# Antibody variants against primosomal replication protein N

The target was primosomal replication protein N from Betaproteobacteria: MDKRNRVLIDGTVIKRSELRYTPAGTPVLEIVITHLSEQLEAGKHRKVECEVAMMALGDIATRLAPIQIGQRLASKGFIAAKSNRYRNELVLHLEEFELLN

The starting design was an antibody Fv with a heavy chain (HC) and a light chain (LC): VH: EVQLVQSGAEVKKPGASVKVSCKASGYTFTDYFMHWVRQAPGQGLEWIGGISLKHRYAFYRRKFQGRVTMTADTSTSTVYMELSSLRSEDTAVYYCARATEKSFITLEYWGQGTLVTVSS VL: DVQVTQSPSSLSASVGDRVTITCRSSQSALWDDGINYLSWYLHKPGKAPQLLIYEASKRASGVPDRFSGSGSGTDFTLTISSLQPEDFATYYCQQFYDNQLTFGQGTKVEIK

Backbone model:
């Protein structure tokens, strides 16, 4: 049963982890992007600026591993809680990305 | 049967580099991580680094960062470890070791070892 | 950096003795999947190391049942229930933490 949970967002990388591995050998990479856009809301334009924490697991983590602070990317993924304890802290689980510019 | 066959002993001067090879057979080469571990005379085992053959990504013990490079050639099923700027304390037996399928941190099969001697 | 300390550093024993070796780490080996990722190896001079125990308590293929591992978190024990002549060797524990594999300093088991 498919439930909708898809996020598309662009941004500039402001933080990245080193590439890590789980004991099972799954690669893990964490990044944070800053997003800046102008959105139409209630008939008026407003600036939107936020930071988005992202996690890449598996093959996409190794593909993302060369990413540098300051690079822009378009991202697609799904939202999950950071943990059961911090259920309102959200992380984007990266499924696809494209480098911009 | 799994086999890891390493290149022969090397004698090097301080400041030189050494490249040790480890040829694998008896399994699907790209499905497993390969690690390098050394033992200096009178010392314990010391992990140097590992390489994911599936992802072609190497990771190293922090003290060797900048001096070690691990690579692989899938056409010959061979992993290489190159250590540069050699010092006398790098004299050791160097082992390659293949991880288990279930855990890349458990070193199941080991090569025969390669003695690297660094002397002035 | 993680500190992995074995005790004792060396010991002398006779064939038939029960031998215990401890391994203590500054960081827990217990992962969120409930598994302790700690291994034990045997190493004899002139030979490659040999895996004895993985996941704290599981014996590797071909390892006699006189070898057993126990412990959780930061404290682990290798036990040899009845020491045999081929068991005189140096034993190492090994942990994974923060993307690093770390061996203990080793425990040399010598014939008395």
């Amino acid at each position: 049963m498919d439930k909708r949970n898809r996020v598309l967002i662009d941004g500039t990388v402001i933080k990245r982890s080193e590439l890590r591995y789980t004991p099972a050998g799954t690669p893990v990479l964490e990044i944070v992007i800053t997003h800046l856009s102008e959105q139409l809301e209630a008939g008026k334009h407003r600036k939107v600026e936020c930071e988005v924490a992202m996690m890449a697991l598996g093959d996409i983590a190794t593909r993302l591993a060369p990413i540098q602070i300051g690079q822009r990317l378009a991202s697609k993924g799904f939202i999950a809680a950071k943990s059961n304890r911090y259920r309102n802290e959200l992380v984007l689980h990266l499924e696809e990305f494209e480098l911009l510019n | 049967e799994v086999q890891l066959v390493q290149s022969g002993a090397e004698v090097k001067k301080p400041g030189a580099s050494v490249k040790v090879s480890c040829k694998a057979s008896g399994y699907t080469f790209t499905d497993y991580f390969m690690h390098w571990v050394r033992q200096a005379p009178g010392q314990g085992l010391e992990w140097i680094g590992g390489i994911s053959l599936k992802h072609r990504y190497a990771f190293y013990r922090r003290k060797f960062q900048g001096r070690v490079t691990m690579t692989a050639d899938t056409s010959t099923s061979t992993v290489y470890m190159e250590l540069s700027s050699l010092r006398s304390e790098d004299t050791a037996v160097y082992y390659c070791a293949r991880a288990t399928e279930k855990s890349f941190i458990t070193l199941e099969y080991w090569g025969q070892g390669t003695l690297v001697t660094v002397s002035s | 950096d993680v500190q992995v300390t074995q005790s004792p550093s060396s010991l002398s024993a006779s064939v038939g003795d029960r031998v215990t070796i401890t391994c203590r780490s500054s960081q827990s080996a217990l992962w969120d999947d409930g598994i302790n990722y700690l291994s034990w190896y045997l190493h004899k001079p002139g030979k490659a190391p040999q895996l004895l125990i993985y996941e704290a308590s599981k014996r590797a293929s071909g390892v006699p049942d006189r070898f057993s591992g126990s412990g959780s978190g930061t404290d682990f024990t290798l036990t040899i229930s009845s020491l045999q002549p081929e068991d005189f060797a140096t034993y190492y524990c090994q942990q994974f933490y923060d993307n690093q594999l770390t061996f203990g300093q080793g425990t040399k088991v010598e014939i008395k």

Residues were numbered sequentially along each chain, not by an antibody scheme. The site centred on target L19 to P27, where strand residues R20, Y21 and T22 led through a loop at P23 and A24 to strand residues G25 and P27.

In the starting design, HC F33 lay against target Y21 and G25, HC H55 against target P27, and HC Y57 against target L19 and Y21. HC F104 spanned target Y21, T22, P23 and G25 and shared a backbone hydrogen bond with the proline. LC W31 touched target T22 and P23, and LC Y37 also met that proline. LC N99 rested on target R20 and hydrogen-bonded to the backbone of target Y21.

Nothing was measured in a laboratory: every structure was computed, and each effect was judged from the predicted interface. Each mutant was made from the best design so far, the incumbent, and compared with it.

## The strand at target L19 to Y21 and its surroundings

HC Y57V/S103Y was predicted to leave the stability of the complex about unchanged. In CDR-H2, valine kept the tyrosine's contact with target L19 but no longer reached target Y21. In CDR-H3, the new tyrosine lay against target P23, which serine had only grazed. The loss and gain may have cancelled, or neither may have mattered much. The starting design remained the incumbent.

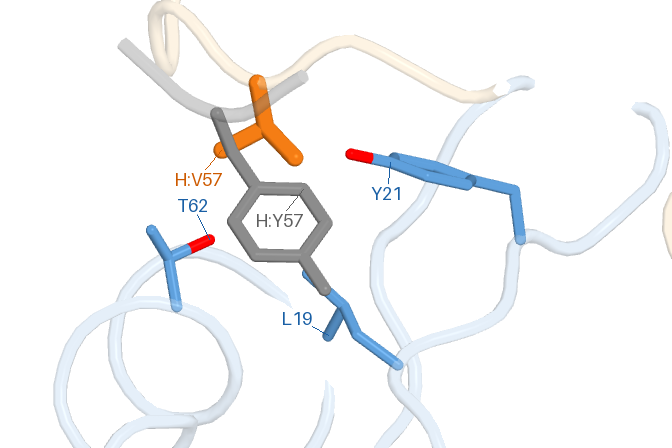
HC Y57V with target L19, Y21 and T62, showing the old side chain in gray, the new one in orange and the target residues in blue. Only one of the repeated predictions is pictured each time, with dashes for its possible hydrogen bonds; some don't hold up in repeat predictions, and the text doesn't count them.

Combining HC F33Y with LC N99F was predicted to destabilize the complex, and the mutant was set aside. It could not be placed reliably on the target, so its contacts were unknown. Phenylalanine in CDR-L3 could not have reproduced the asparagine's side-chain hydrogen bonding at the target Y21 backbone, a plausible cost. The hydroxyl added in CDR-H1, to a ring that had covered target Y21 and G25, may also have contributed.

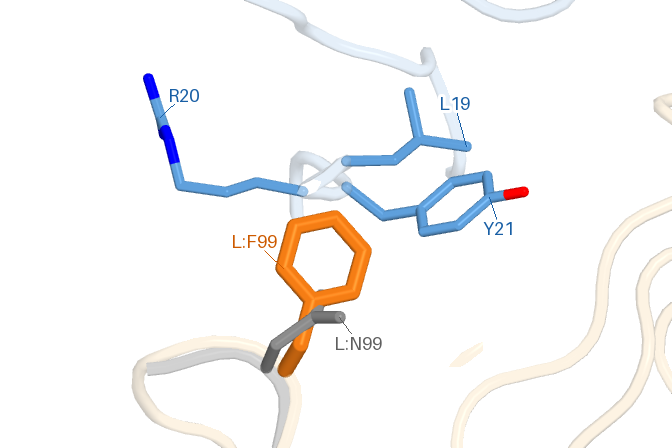
LC N99F, laid onto the earlier design's pose, with target L19, R20 and Y21.

LC N99H had a neutral predicted effect and was not retained. Histidine stayed against target R20 and hydrogen-bonded to it, replacing the asparagine's bond to the target Y21 backbone. HC S52, H55 and F59 also gained contact with target Y21. One polar interaction appeared able to stand in for another, while the extra packing brought no net benefit.

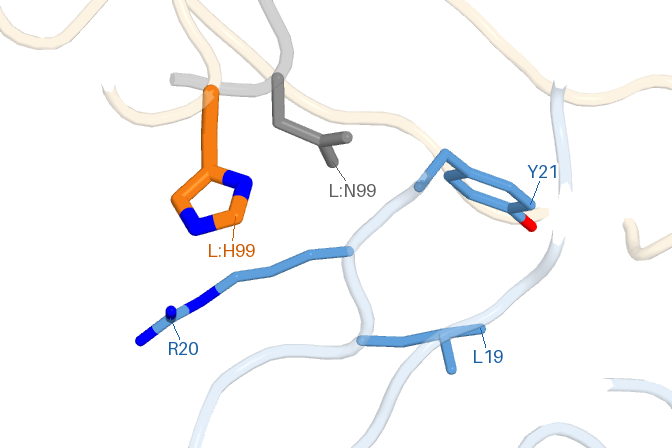
LC N99H beside target L19, R20 and Y21.

The mutant carrying HC S52Y and LC W31N was predicted to form a less stable complex and was dropped. No dependable binding geometry emerged. In the incumbent, the CDR-H2 serine sat at the edge of target Y21, and the CDR-L1 tryptophan covered target T22 and P23. Aromatic faces pack well against proline, so losing the indole may have been costly, although crowding by the new tyrosine was also possible.

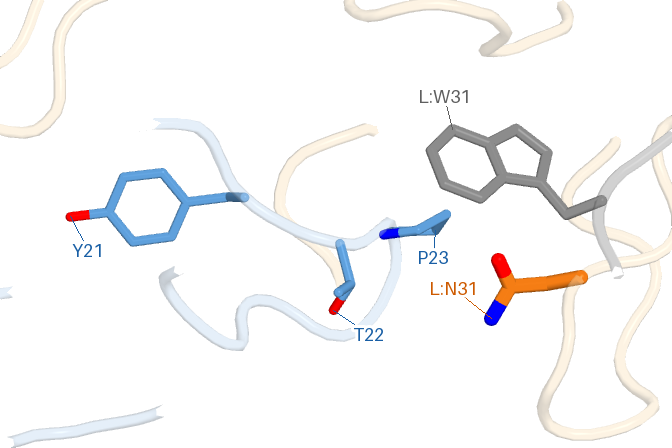
LC W31N with target Y21, T22 and P23.

HC F33W together with LC N99F was also predicted to destabilize the complex, leaving the incumbent in place. Its position on the target was uncertain. Both mutants containing LC N99F had now fared poorly, consistent with a need for a polar side chain beside target R20 and Y21. Both had also enlarged HC F33, however, so neither position could be blamed alone.

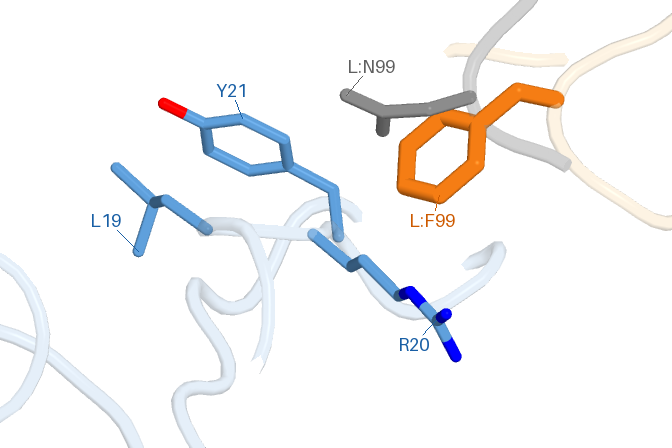
LC N99F near target L19, R20 and Y21.

## The heavy-chain loops and CDR-L3 around target Y21 and P23

HC S103V made little difference to predicted stability and was not kept. Like serine, valine only brushed target P23. Elsewhere, HC Y57 exchanged its contact with target Y21 for a hydrogen bond to the target L19 backbone, and HC F33 and F104 lost contact with target G25. The interface seemed to absorb these shifts without a net cost.

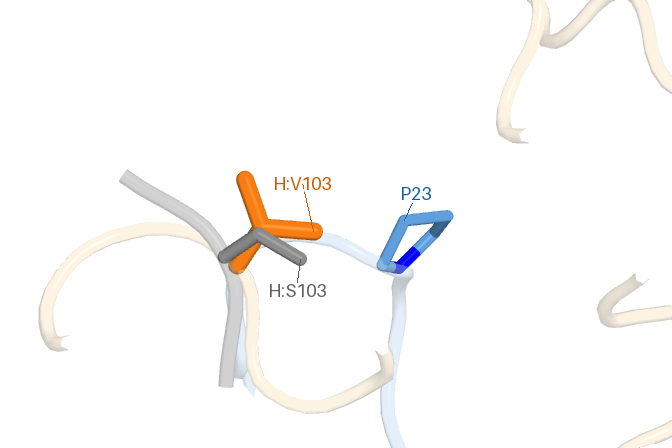
HC S103V next to target P23.

For HC Y57L/I105K, the prediction was a destabilized complex, and neither mutation was carried forward. The modelled arrangement was too uncertain to interpret. Leucine removed a ring that had touched target L19 and Y21, while lysine put a charge in CDR-H3 where isoleucine had lightly touched target P23. This mutant alone could not separate the two effects.

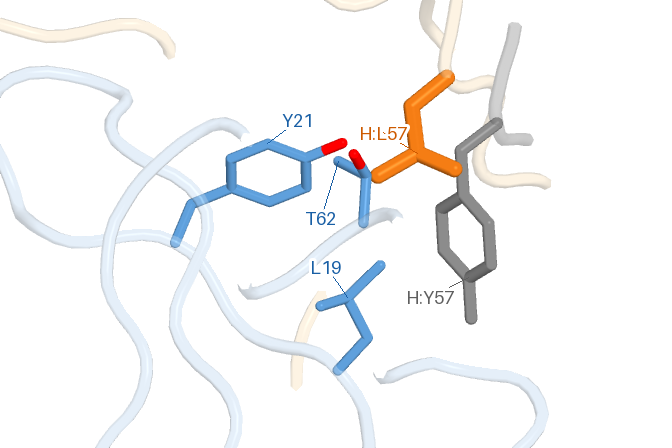
HC Y57L with target L19, Y21 and T62.

HC K102I was predicted neither to stabilize nor to destabilize the complex, so the incumbent stood. Lysine and isoleucine both made only marginal contact with target P23 and A24. The indifference to losing a charge suggested that this CDR-H3 side chain contributed little directly to the interface.

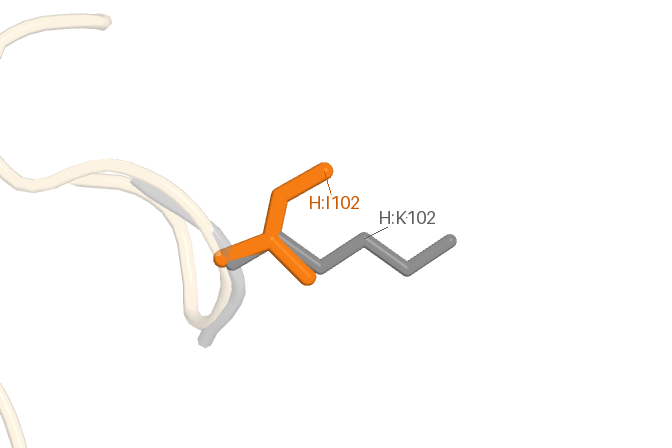
HC K102I, with no target residue close enough to be drawn.

With HC F33H, predicted stability again stayed about level, and the mutation was not adopted. Histidine kept the contact with target G25 but lost that with target Y21, which HC F59 now touched. HC F104 also lost contact with target T22. A smaller, more polar ring was thus tolerated, perhaps because another aromatic residue helped cover the target tyrosine.

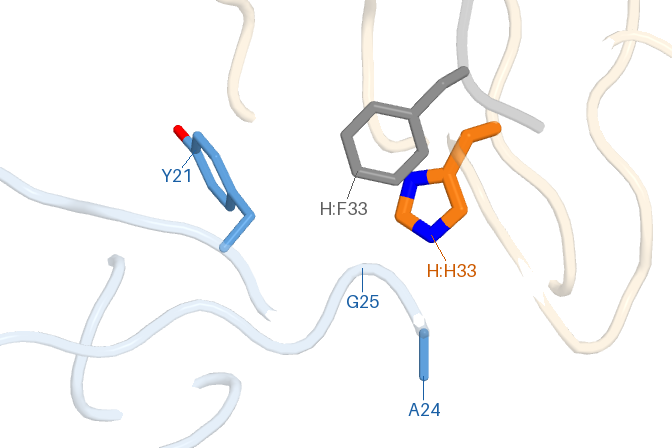
HC F33H with target Y21, A24 and G25.

HC H55I/Y57W was predicted to destabilize the complex and was discarded. It gave no trustworthy structure from which to read contacts. Isoleucine replaced a ring capable of hydrogen bonding beside target P27, and tryptophan added bulk where tyrosine had met target L19 and Y21. Either change could have disturbed the fit of CDR-H2.

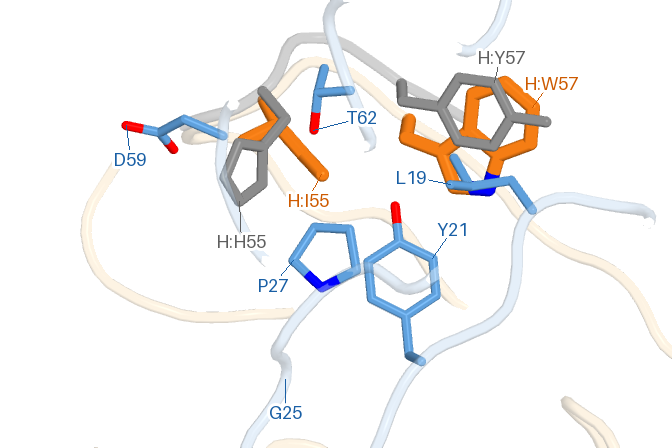
HC H55I/Y57W with target L19, Y21, G25, P27, D59 and T62.

On its own, HC Y57L had no appreciable predicted effect, and the incumbent was unchanged. Like valine earlier, leucine held target L19 and gave up target Y21, suggesting that an aliphatic side chain sufficed here. This result pointed to the lysine, alone or in combination, as the liability in HC Y57L/I105K. A charge may have been poorly suited to the nonpolar surroundings of target P23.

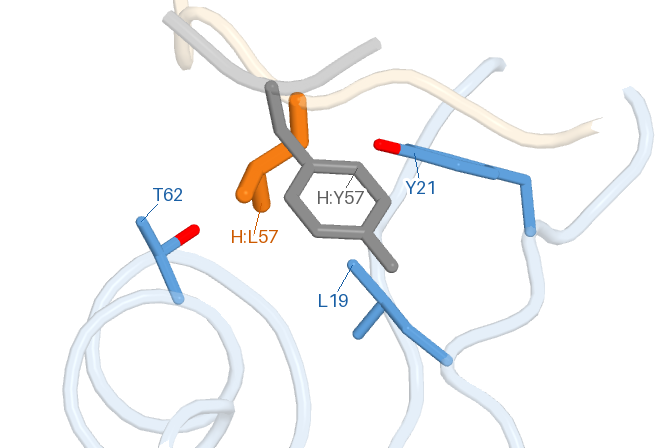
HC Y57L beside target L19, Y21 and T62.

Pairing HC S103I with LC N99D lowered the predicted stability of the complex, and the pair was rejected. The new contacts could not be assigned with confidence. HC position 103, at the edge of target P23, had accepted both valine and tyrosine, which made the aspartate the likelier cause. Although it might have attracted target R20, its side chain could not donate a hydrogen bond to the target Y21 backbone as asparagine could.

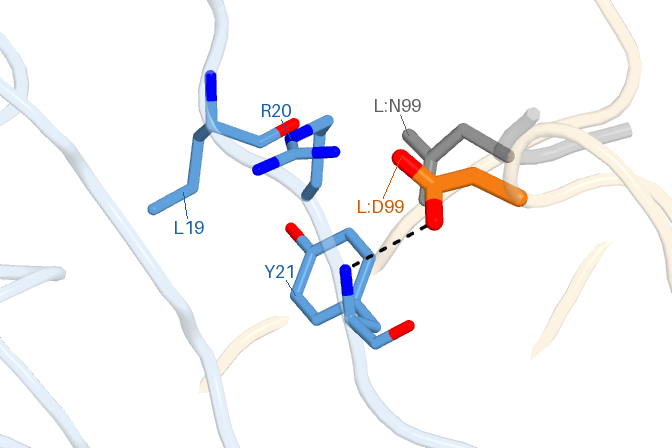
LC N99D with target L19, R20 and Y21.

## The CDR3 loops at target Y21 to G25

HC K102W combined with LC F96Y was predicted to stabilize the complex, and this mutant became the incumbent. In CDR-L3, phenylalanine had scarcely reached target Y21 and P23. Tyrosine hydrogen-bonded to the target Y21 backbone and settled against target P23. The tryptophan, like the lysine before it, only skimmed target P23 and A24. The contacts favored LC F96Y as the explanation, since a hydroxyl can satisfy an exposed backbone group while its ring covers proline, but neither mutation was tested alone.

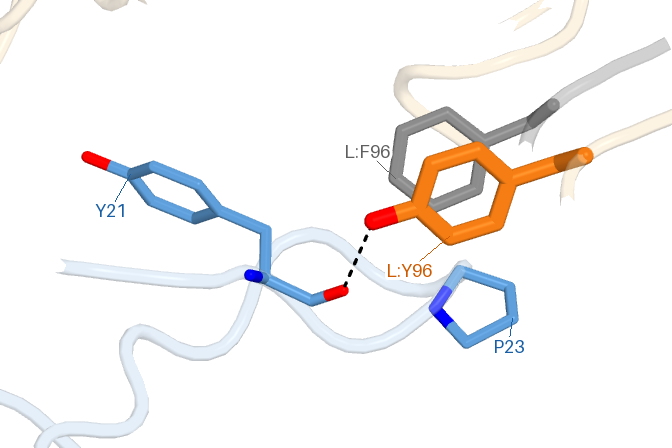
LC F96Y with target Y21 and P23.

HC F104A, made on this new background, was predicted to stabilize the complex further and was carried forward. Alanine gave up the ring's packing against target Y21, T22, P23 and G25 but preserved the main-chain hydrogen bond with target P23. HC S52 also came into contact with target Y21. The lost contacts did not explain the gain. One possibility was that removing the bulky ring let neighbouring loops sit more closely around the target.

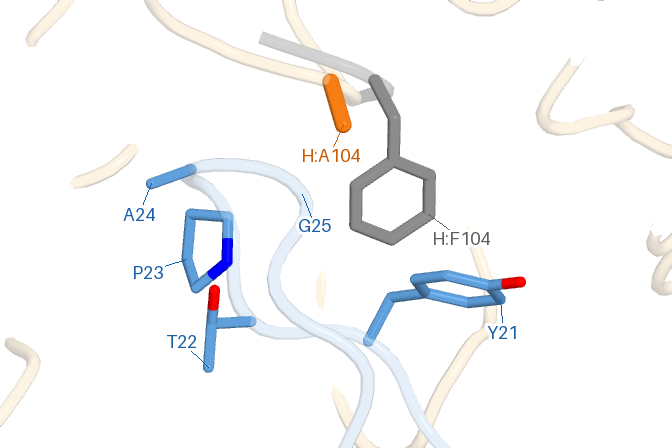
HC F104A with target Y21, T22, P23, A24 and G25.

## CDR-H2 between target Y21 and the nearby helix

Adding HC S52D was predicted to stabilize the complex, making this mutant the incumbent. Serine had simply rested against target Y21, whereas aspartate kept that contact and added a hydrogen bond to it. A short carboxylate side chain is a good acceptor for a tyrosine hydroxyl, which offered a likely reason for the gain. Because the mutation was made alone, the effect could be assigned to it on this background.

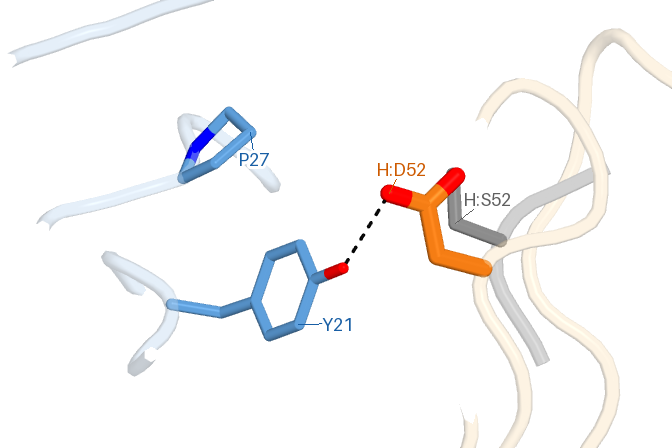
HC S52D with target Y21 and P27.

HC H55Y/S103M was predicted to destabilize the complex and was not retained. In the incumbent, HC H55 by now touched target P27 and T62 and hydrogen-bonded to target D59, the latter two in a helix. Tyrosine kept these interactions and also pressed against target D59. Methionine packed against target P23 and A24, which serine had hardly reached. The added contacts did not account for the decline. Strain from the larger side chains was possible, but their effects were not separated.

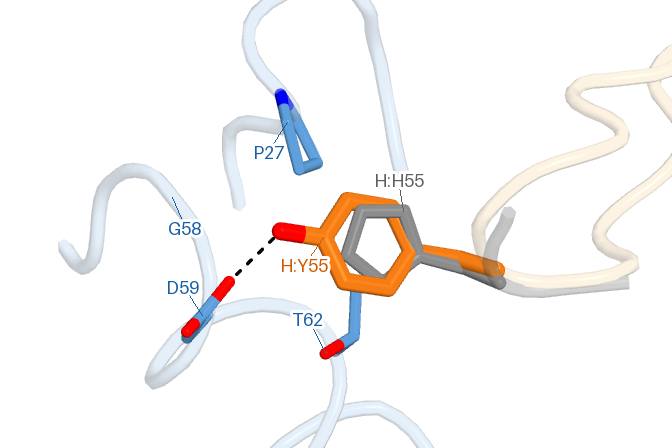
HC H55Y with target P27, G58, D59 and T62.

## The interface as a whole

The best design carried HC S52D/K102W/F104A and LC F96Y: VH: EVQLVQSGAEVKKPGASVKVSCKASGYTFTDYFMHWVRQAPGQGLEWIGGIDLKHRYAFYRRKFQGRVTMTADTSTSTVYMELSSLRSEDTAVYYCARATEWSAITLEYWGQGTLVTVSS VL: DVQVTQSPSSLSASVGDRVTITCRSSQSALWDDGINYLSWYLHKPGKAPQLLIYEASKRASGVPDRFSGSGSGTDFTLTISSLQPEDFATYYCQQYYDNQLTFGQGTKVEIK

Its complex was predicted to be far more stable than that of the starting design, although confidence in the modelled interface was only moderate.

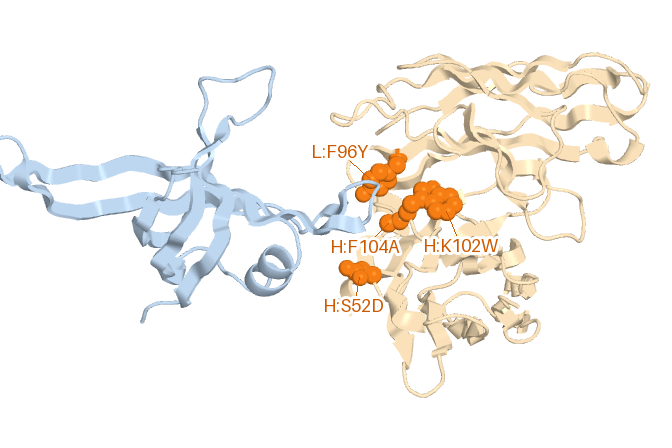
The final complex, with the target in pale blue, the binder in pale orange and the side chains that differ from the start as orange spheres.

The predictions favored a binder organised around target Y21 and P23. Target Y21 was met by the rings of HC F33 and F59, a short acceptor at HC D52, and hydrogen bonds to its backbone from LC Y96 and N99. Target P23 was surrounded by aromatic LC W31, Y37 and Y96 and aliphatic HC I105, while its backbone bonded to that of HC position 104, where alanine was preferred to phenylalanine. At the margins, tyrosine, leucine or valine at HC position 57 served to cover target L19, and HC H55 met target P27, D59 and T62. Histidine was tolerated at HC position 33 and LC position 99, and HC positions 102 and 103 accepted varied side chains.

The warnings were less certain because all came from double mutants. They argued against phenylalanine or aspartate at LC position 99, lysine at HC position 105, replacing LC W31 or HC H55, and larger aromatic side chains at HC positions 33, 52 and 57. Overall, the predictions favored well-placed hydrogen bonds to target Y21 and nonpolar cover for target P23 over simply adding contact.